# Changes to a minibinder for a hemerythrin-like protein

The target was a hemerythrin-like domain-containing protein from Rhodospirillales.

Target sequence: MTGTIIWRDDMSVGNSDLDHQHRRLIDTANMVRGLSGDEDAEIIQAALDEVVEYILHHLDFEEDLLAKNSYKGLIEHKKKHEFFRECVQTIYANKSIATSKMLSDTMDRLIDHIMNDDKEYICCL

Starting binder: SKEELQEKALQALINAPEFTEEQADELEELAEEYGASEEAIEVIEELKENYDENPAKLLRKFIKAIQ

Backbone model:
């Protein structure tokens, strides 16, 4: 059983811009986890449009910042981001069949990435 | 149905790190039942052989083939 994700100080990566974006992603995850699964397709598609645009923006922003800080793990981190880009682009290309479960699973996986993989670059920021 | 196949394939892509041989078998069954193209069947056969090696790219290829 999944509950609402509440921001904790140990989720911080030590950078205010990234923390702000991660908090917004957590808020988005909580919103989509609240969808019941019987919403109209138009509601799901509108949520998808907003989610996809912000995810792609965040991934670009994070990679640029890590590159500017010469993070040694950037190549491997980008490989993890490639998966998310492929997912959201493919869901978007097939938005007529997108479901609330697809959105919530995507956001849950992204939050797991933030909690685990993003902590690896804290020392570089 | 085509929609059932599309939904399962897309959901599998989202969960690709946990993709299993059983899921590959289910996709093949649905693809055969739907009457998917030879191209799509060839992709699912490759996916079954390589289900534990970067399945996301093959799943995306499969999704395109059944559109």
């Amino acid at each position: 059983m999944t509950g609402t994700i509440i921001w904790r100080d140990d989720m911080s990566v030590g950078n205010s811009d990234l923390d702000h974006q991660h908090r917004r992603l957590i808020d988005t995850a909580n919103m989509v986890r609240g969808l019941s699964g019987d919403e109209d397709a138009e509601i799901i598609q509108a949520a998808l449009d907003e989610v996809v645009e912000y995810i792609l923006h965040h991934l670009d922003f994070e990679e640029d910042l890590l590159a500017k800080n010469s993070y040694k793990g950037l190549i491997e981190h980008k490989k993890k981001h490639e998966f998310f880009r492929e997912c959201v682009q493919t869901i978007y290309a097939n938005k007529s069949i997108a479901t609330s479960k697809m959105l919530s699973d995507t956001m849950d996986r992204l939050i797991d990435h933030i909690m685990n993989d993003d902590k690896e670059y804290i020392c570089c920021l | 149905s085509k929609e059932e196949l599309q939904e399962k394939a897309l959901q599998a892509l989202i969960n690709a790190p946990e993709f299993t041989e059983e899921q590959a078998d289910e996709l093949e069954e649905l693809a055969e039942e739907y009457g998917a193209s030879e191209e799509a069947i060839e992709v699912i056969e490759e996916l079954k052989e390589n289900y534990d090696e970067n399945p996301a790219k093959l799943l995306r290829k499969f999704i395109k083939a059944i559109q």

All structures and outcomes were computed rather than measured, with each shift in binding reflecting a prediction of how well the variant met the target.

## Step 1: L10K/K57R

With L10K/K57R, predicted binding was far weaker than for the starting design, which served as the reference. The binder's Leu10, in helix 1, had nestled among the target's Thr90, Ile91, Ile97 and Met102, whereas Lys57, in helix 4, had only grazed the target's Glu86. The variant could not be placed reliably on the target. Burying a charge in a largely nonpolar patch is costly, so Lys10 was the likelier cause, although the changes were not tested separately.

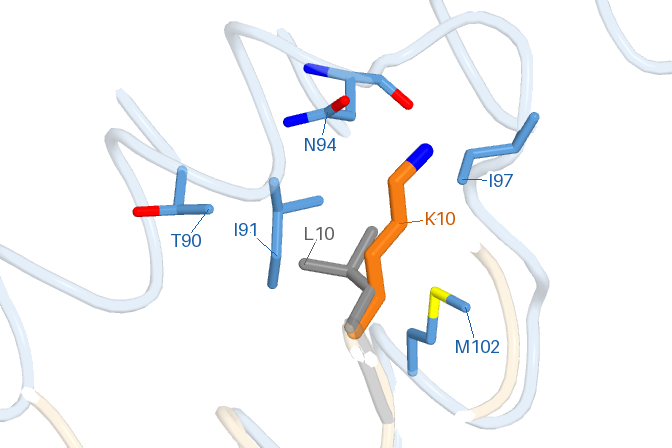
L10K laid onto the reference pose near Thr90, Ile91, Asn94, Ile97 and Met102, with the old side chain gray, the new one orange and the target's residues blue. The close-ups each come from a single predicted structure, whose polar contacts are dashed; the text counts only contacts that most of the models share.

## Step 2: E18D

E18D was predicted to be harmless but brought no gain, and the reference stayed. Glu18, in the loop after the binder's first helix, had formed a salt bridge with the target's Arg109, and the shorter aspartate did the same. The binder's Gln11 and Ile14 lost touch with the target's Lys101 and Thr106, respectively, at no evident cost. Either acid apparently could reach the long, flexible arginine.

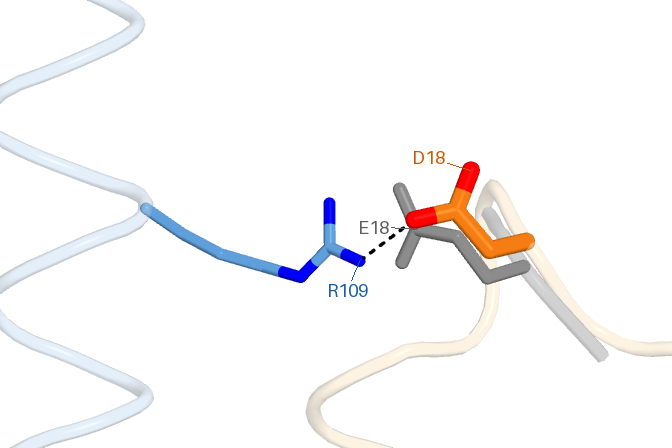
E18D beside the target's Arg109.

## Step 3: A16L/R60Q

Predicted affinity decreased with A16L/R60Q, and the pair was dropped. The binder's loop residue Ala16 had brushed the target's Phe83; Leu16 instead made a backbone hydrogen bond to the target's Arg109, while neighbouring Pro17 lost its packing against that arginine. In helix 4, Gln60 preserved both the packing of Arg60 against the target's Glu86 and its hydrogen bond to Thr90. The larger leucine may have displaced the loop, but the contacts did not settle which change was responsible.

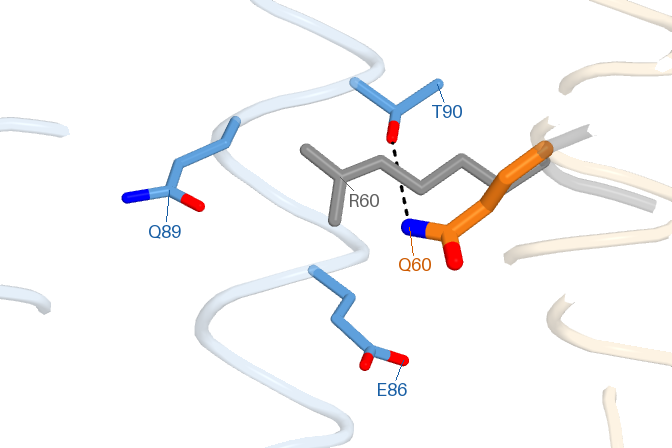
R60Q with the target's Glu86, Gln89 and Thr90.

## Step 4: E7Q/Q11M

The modelled interaction got stronger with E7Q/Q11M, and this variant became the reference. In helix 1, Glu7 had simply rested against the target's Ile97. Gln7 kept that contact, hydrogen-bonded to the backbone of Ile97 and also reached the target's Met102. Unlike a carboxylate, a glutamine amide can donate a hydrogen bond as well as accept one, which may have suited this target loop.

Met11 gave up the hydrogen bond from Gln11 to the target's Asp105 but lay against Lys101, Met102 and Asp105, a plausible setting for a flexible nonpolar chain. The binder's Asn15 now bonded to Asp105, while Gln6 and Leu10 gained contact with the target's Ile97 and Asn94, respectively. The credit could not be divided between the two changes.

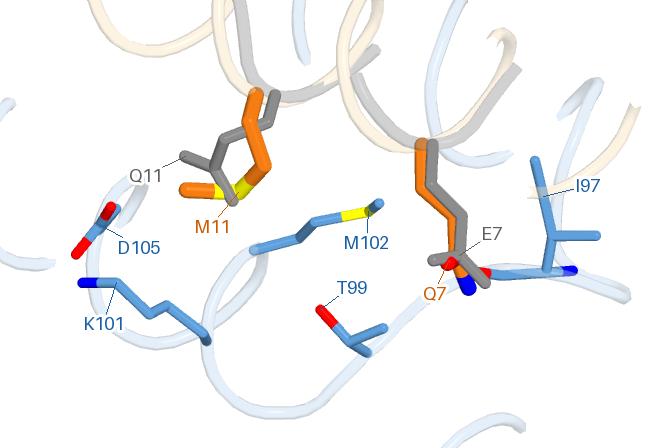
E7Q and Q11M with the target's Ile97, Thr99, Lys101, Met102 and Asp105.

## Step 5: D25E/N54Q

D25E/N54Q left predicted binding about the same and was not kept. Position 25, in the binder's helix 2, and position 54, in a loop, had no lasting contact with the target before or after. Lengthening polar side chains away from the interface, with no change in charge, would be expected to matter little.

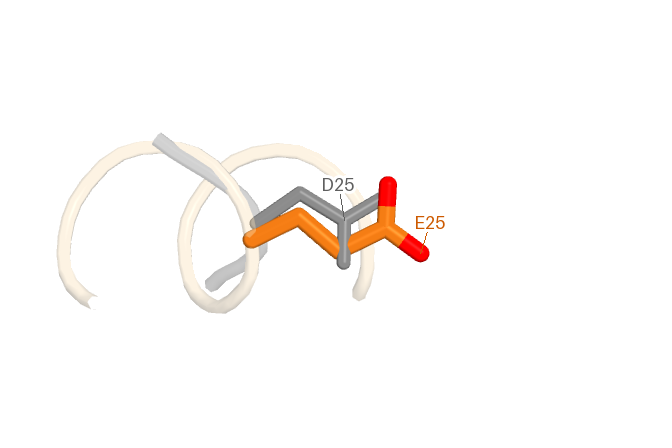
D25E, with no target residue near enough to be drawn.

## Step 6: L10Q/L13R/P17N

L10Q/L13R/P17N was predicted to be very harmful, so the reference stood. Besides Leu10 in its nonpolar patch, the changes removed Leu13, which had covered the target's Cys87 and Thr90, and the loop residue Pro17, which had leaned on the target's Arg109. No dependable binding arrangement emerged. Making all three polar probably took away much of the binder's hydrophobic face, though the share of each was unknown.

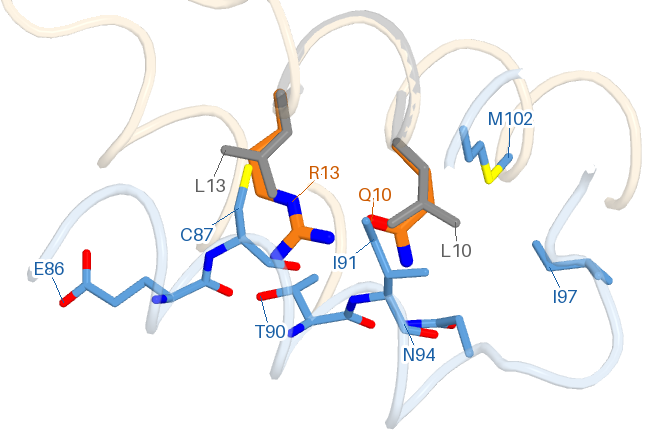
L10Q and L13R laid onto the reference pose near the target's Glu86, Cys87, Thr90, Ile91, Asn94, Ile97 and Met102.

## Step 7: Q7H

Q7H alone made predicted binding much weaker and was discarded. The binder's Gln7 had bonded to the backbone of the target's Ile97 while lying against Ile97 and Met102; with histidine, the position of the whole binder became uncertain. Histidine can also donate a hydrogen bond, but its rigid ring presumably could not match the reach and angle of glutamine.

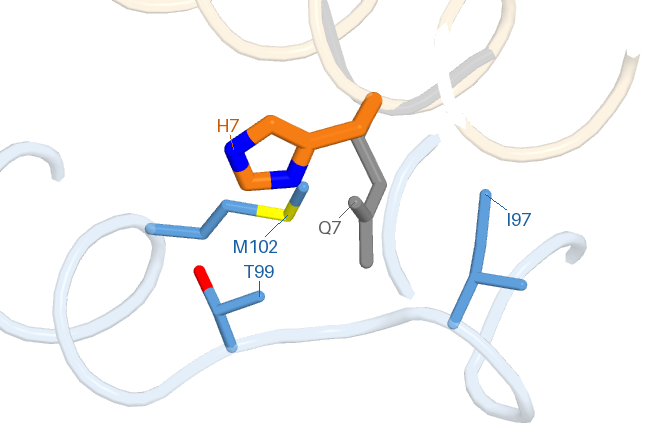
Q7H laid onto the reference pose beside the target's Ile97, Thr99 and Met102.

## Step 8: Q67Y

Predicted affinity decreased sharply with Q67Y, leaving the reference in place. Gln67, the binder's last residue, had hydrogen-bonded to the target's Asn94, and the tyrosine variant had no trustworthy placement. A bulky ring may have fitted poorly where two amides had paired, although the loss of that bond seemed too little to explain so large an effect.

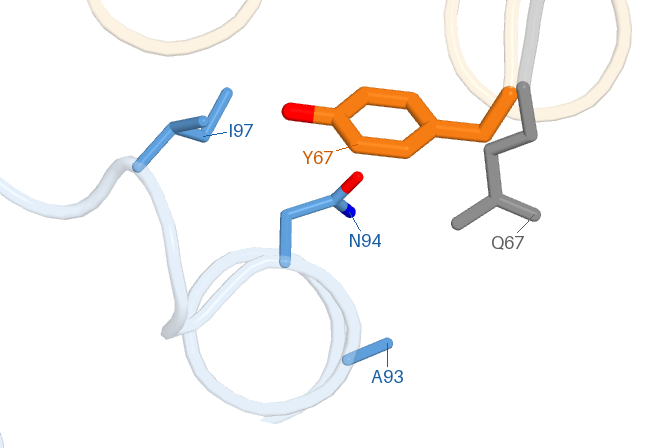
Q67Y laid onto the reference pose near the target's Ala93, Asn94 and Ile97.

## Step 9: R60K

With R60K, the modelled interaction was essentially unchanged, and arginine was retained. In the reference, Arg60 of helix 4 both lay against the target's Glu86 and formed a salt bridge with it. Lys60 kept only the packing, which suggested that the bridge contributed little. Exposed ion pairs often yield little because water competes for both partners.

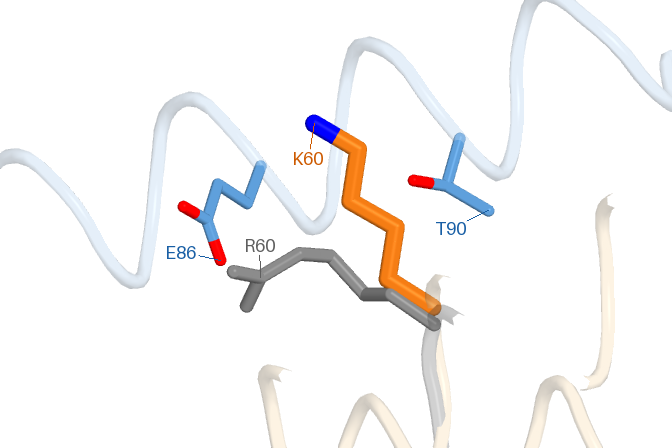
R60K with the target's Glu86 and Thr90.

## Step 10: I63L

I63L was predicted to be harmful and was not adopted. Ile63, in helix 4, had sat against the target's Thr90, which leucine only skimmed. The binder's Leu10 also lost contact with the target's Asn94 and Ile97, and Ala56 with the target's Phe83. Isoleucine and leucine are isomers that branch at different carbons, so shape was the likely issue, with a poorer local fit shifting the binder more widely.

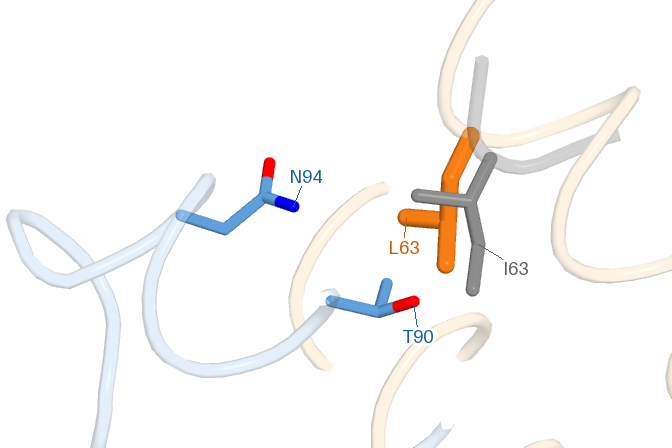
I63L beside the target's Thr90 and Asn94.

## Step 11: L10H

The modelled interaction got much weaker with L10H, and leucine stayed. His10 still touched the target's Thr90, Ile91, Ile97 and Met102, though no longer Asn94. The binder's Glu3 and Gln6 came away from Ile97, and Gln67 lost its hydrogen bond to Asn94. A flat, polar ring could evidently occupy the site, but probably filled it less well. Together with the lysine and glutamine variants, this pointed to a need for a nonpolar side chain here.

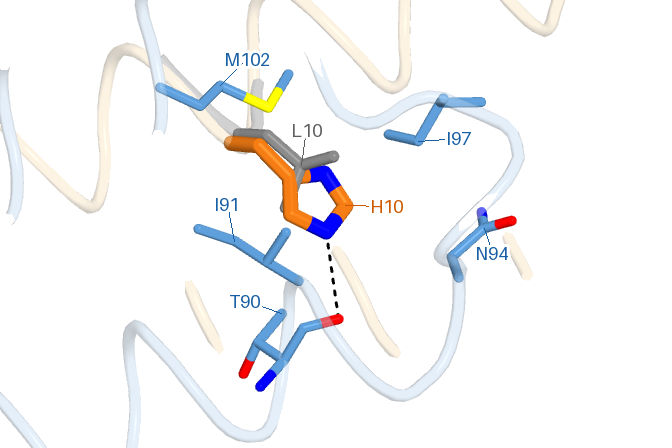
L10H among the target's Thr90, Ile91, Asn94, Ile97 and Met102.

## Step 12: E3V

E3V was predicted to be helpful and gave the new reference. Near the start of helix 1, Glu3 had lain against the target's Ile97, and Val3 did likewise. The contacts alone therefore did not explain the gain. A reasonable inference was that valine offered the isoleucine a better-matched hydrocarbon surface and removed a charge from its vicinity.

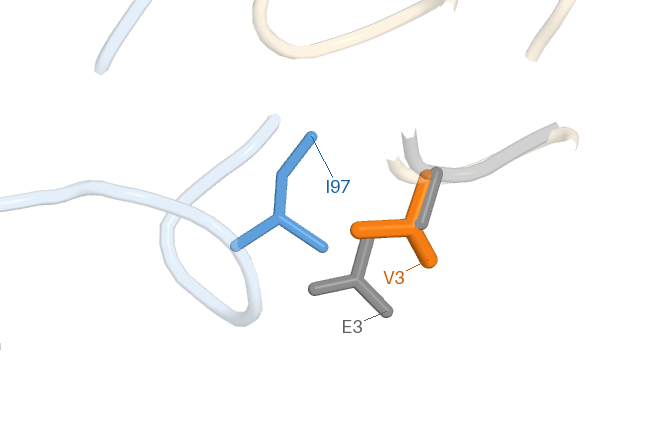
E3V beside the target's Ile97.

## Step 13: M11E/L13V/N15Y

Predicted binding was far weaker for M11E/L13V/N15Y, and none of these helix 1 changes was kept. Glu11 held on to the target's Met102 but lost Lys101, despite their opposite charges. The smaller Val13 reached the target's Cys87 but not Thr90. Asn15 had hydrogen-bonded to the target's Asp105 and Arg109; Tyr15 lay against both but bonded only to Asp105. The binder's Pro17 also shifted from Arg109 to the target's Phe83. Thinner packing and the lost bond may each have contributed.

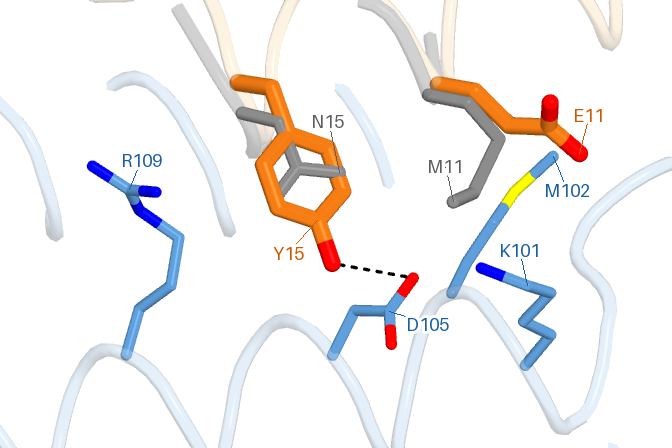
M11E and N15Y with the target's Lys101, Met102, Asp105 and Arg109.

## Step 14: Q7Y/N15D

Q7Y/N15D greatly decreased predicted affinity, so the reference was unchanged. Both helix 1 amides had made hydrogen bonds, Gln7 to the backbone of the target's Ile97 and Asn15 to the target's Asp105 and Arg109. Without them, no convincing complex was modelled. Tyrosine may have been awkward at position 7, as histidine had seemed to be, and Asp15 may have been repelled by Asp105. Either could have sufficed.

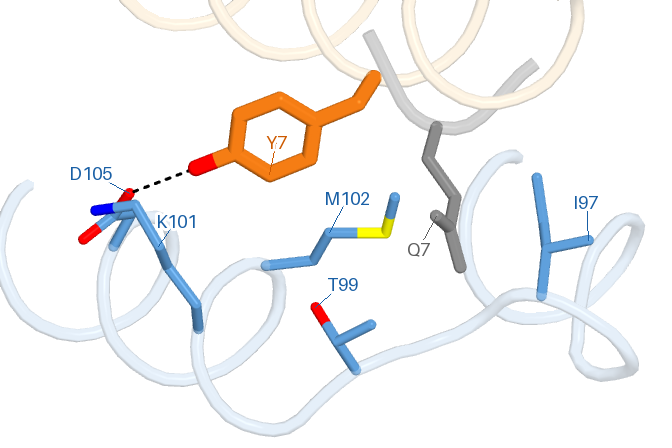
Q7Y with the target's Ile97, Thr99, Lys101, Met102 and Asp105.

## Step 15: Q7N/I63L/Q67E

Q7N/I63L/Q67E was predicted to be strongly harmful and was set aside. Asn7, one methylene shorter than glutamine, lost the backbone hydrogen bond and only grazed the target's Ile97 and Met102. Leu63 again made scant contact with the target's Thr90, and Glu67 lost the light touch of Gln67 on the target's Ala93 and Asn94. The binder's Val3 and Gln6 also left Ile97. Since I63L alone had been less damaging in an earlier reference, the other changes probably added to the loss.

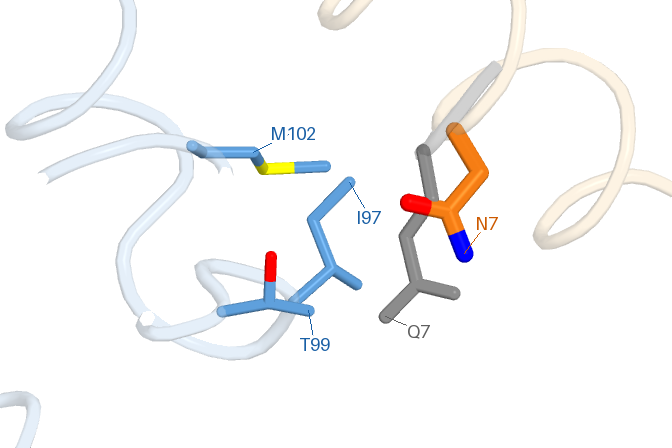
Q7N beside the target's Ile97, Thr99 and Met102.

## Step 16: M11R/E18W/I63N

With M11R/E18W/I63N, the modelled interaction got far weaker, and the reference held. The binder's Met11 had packed against the target's Lys101 and Met102, Glu18 had paired with Arg109, and Ile63 had covered Thr90. The variant found no credible position. Arg11 would bring like charge close to Lys101, Trp18 could not form the salt bridge, and Asn63 offered less nonpolar surface, but these possible costs could not be separated.

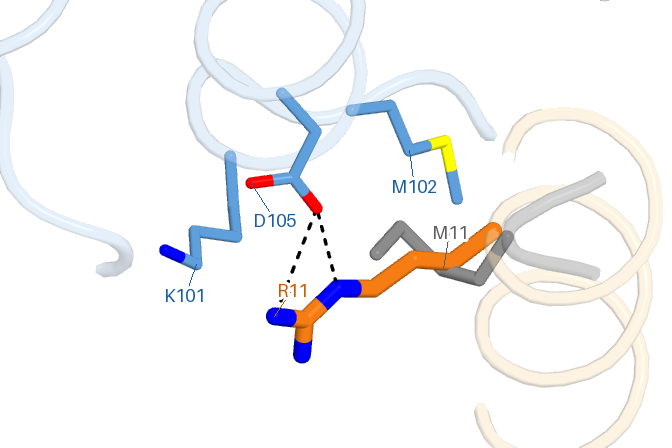
M11R with the target's Lys101, Met102 and Asp105.

## Step 17: E18D/E53K/R60V

Predicted affinity increased with E18D/E53K/R60V, and all three changes were carried forward. Asp18 maintained the salt bridge with the target's Arg109, and loop position 53 had no persistent target contact as either glutamate or lysine. Val60 gave up the salt bridge from Arg60 to the target's Glu86 but still lay against that residue, while the binder's Pro17 gained contact with the target's Phe83. Because E18D had earlier been neutral, a compact side chain at position 60 was a plausible source of the gain, although an indirect effect of Lys53 remained possible.

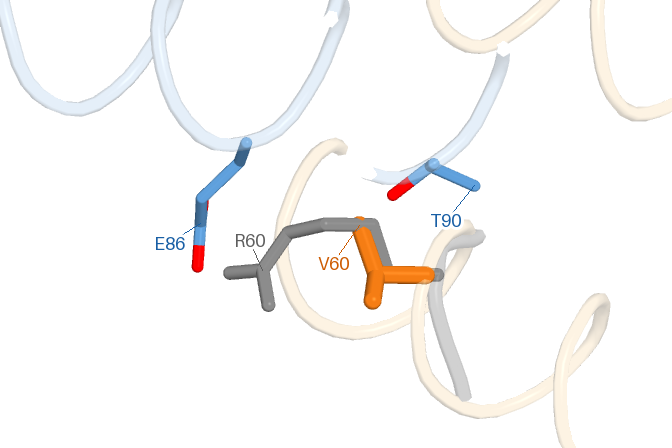
R60V with the target's Glu86 and Thr90.

## The final design

The best design carried E3V/E7Q/Q11M/E18D/E53K/R60V. Its predicted binding was far stronger than that of the starting design, and its interface was modelled with confidence.

Final binder: SKVELQQKALMALINAPDFTEEQADELEELAEEYGASEEAIEVIEELKENYDKNPAKLLVKFIKAIQ

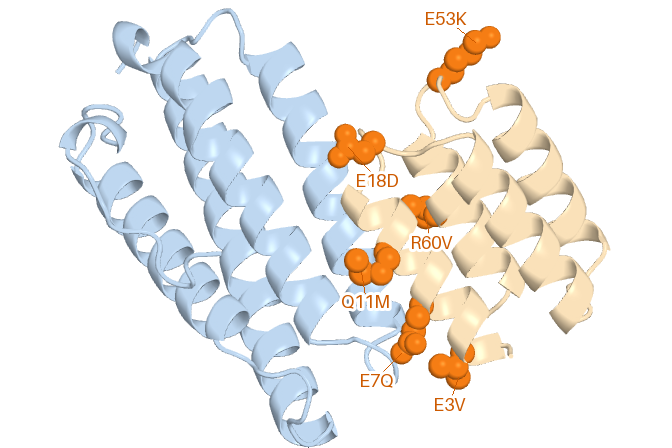
The whole final complex, with the target pale blue, the binder pale orange and the side chains that differ from the start as orange spheres.

## What the predictions favored for this target

The predictions favored a largely nonpolar face on the binder's helix 1, centred on Leu10 against the target's Thr90, Ile91, Ile97 and Met102. Around it, Val3 met Ile97, Met11 met Lys101 and Met102, and Leu13 covered Cys87 and Thr90. Ile14 also lay against Ile91 and Met102 but was never varied.

Polar groups were favored where they could reach a specific partner: the binder's Gln7 at the backbone of the target's Ile97, Asn15 and either acid at position 18 near Arg109, and Gln67 near Asn94. In helix 4, isoleucine suited position 63 against the target's Thr90, while position 60 needed no salt bridge to Glu86 and accepted valine.

The clearest things to avoid, each predicted to be harmful alone, were histidine at binder position 7 or 10, leucine at 63 and tyrosine at 67. Combined changes also argued, less directly, against other polar residues at 10, charge at 11, tyrosine or asparagine at 7, and replacing Leu13 or Asn15.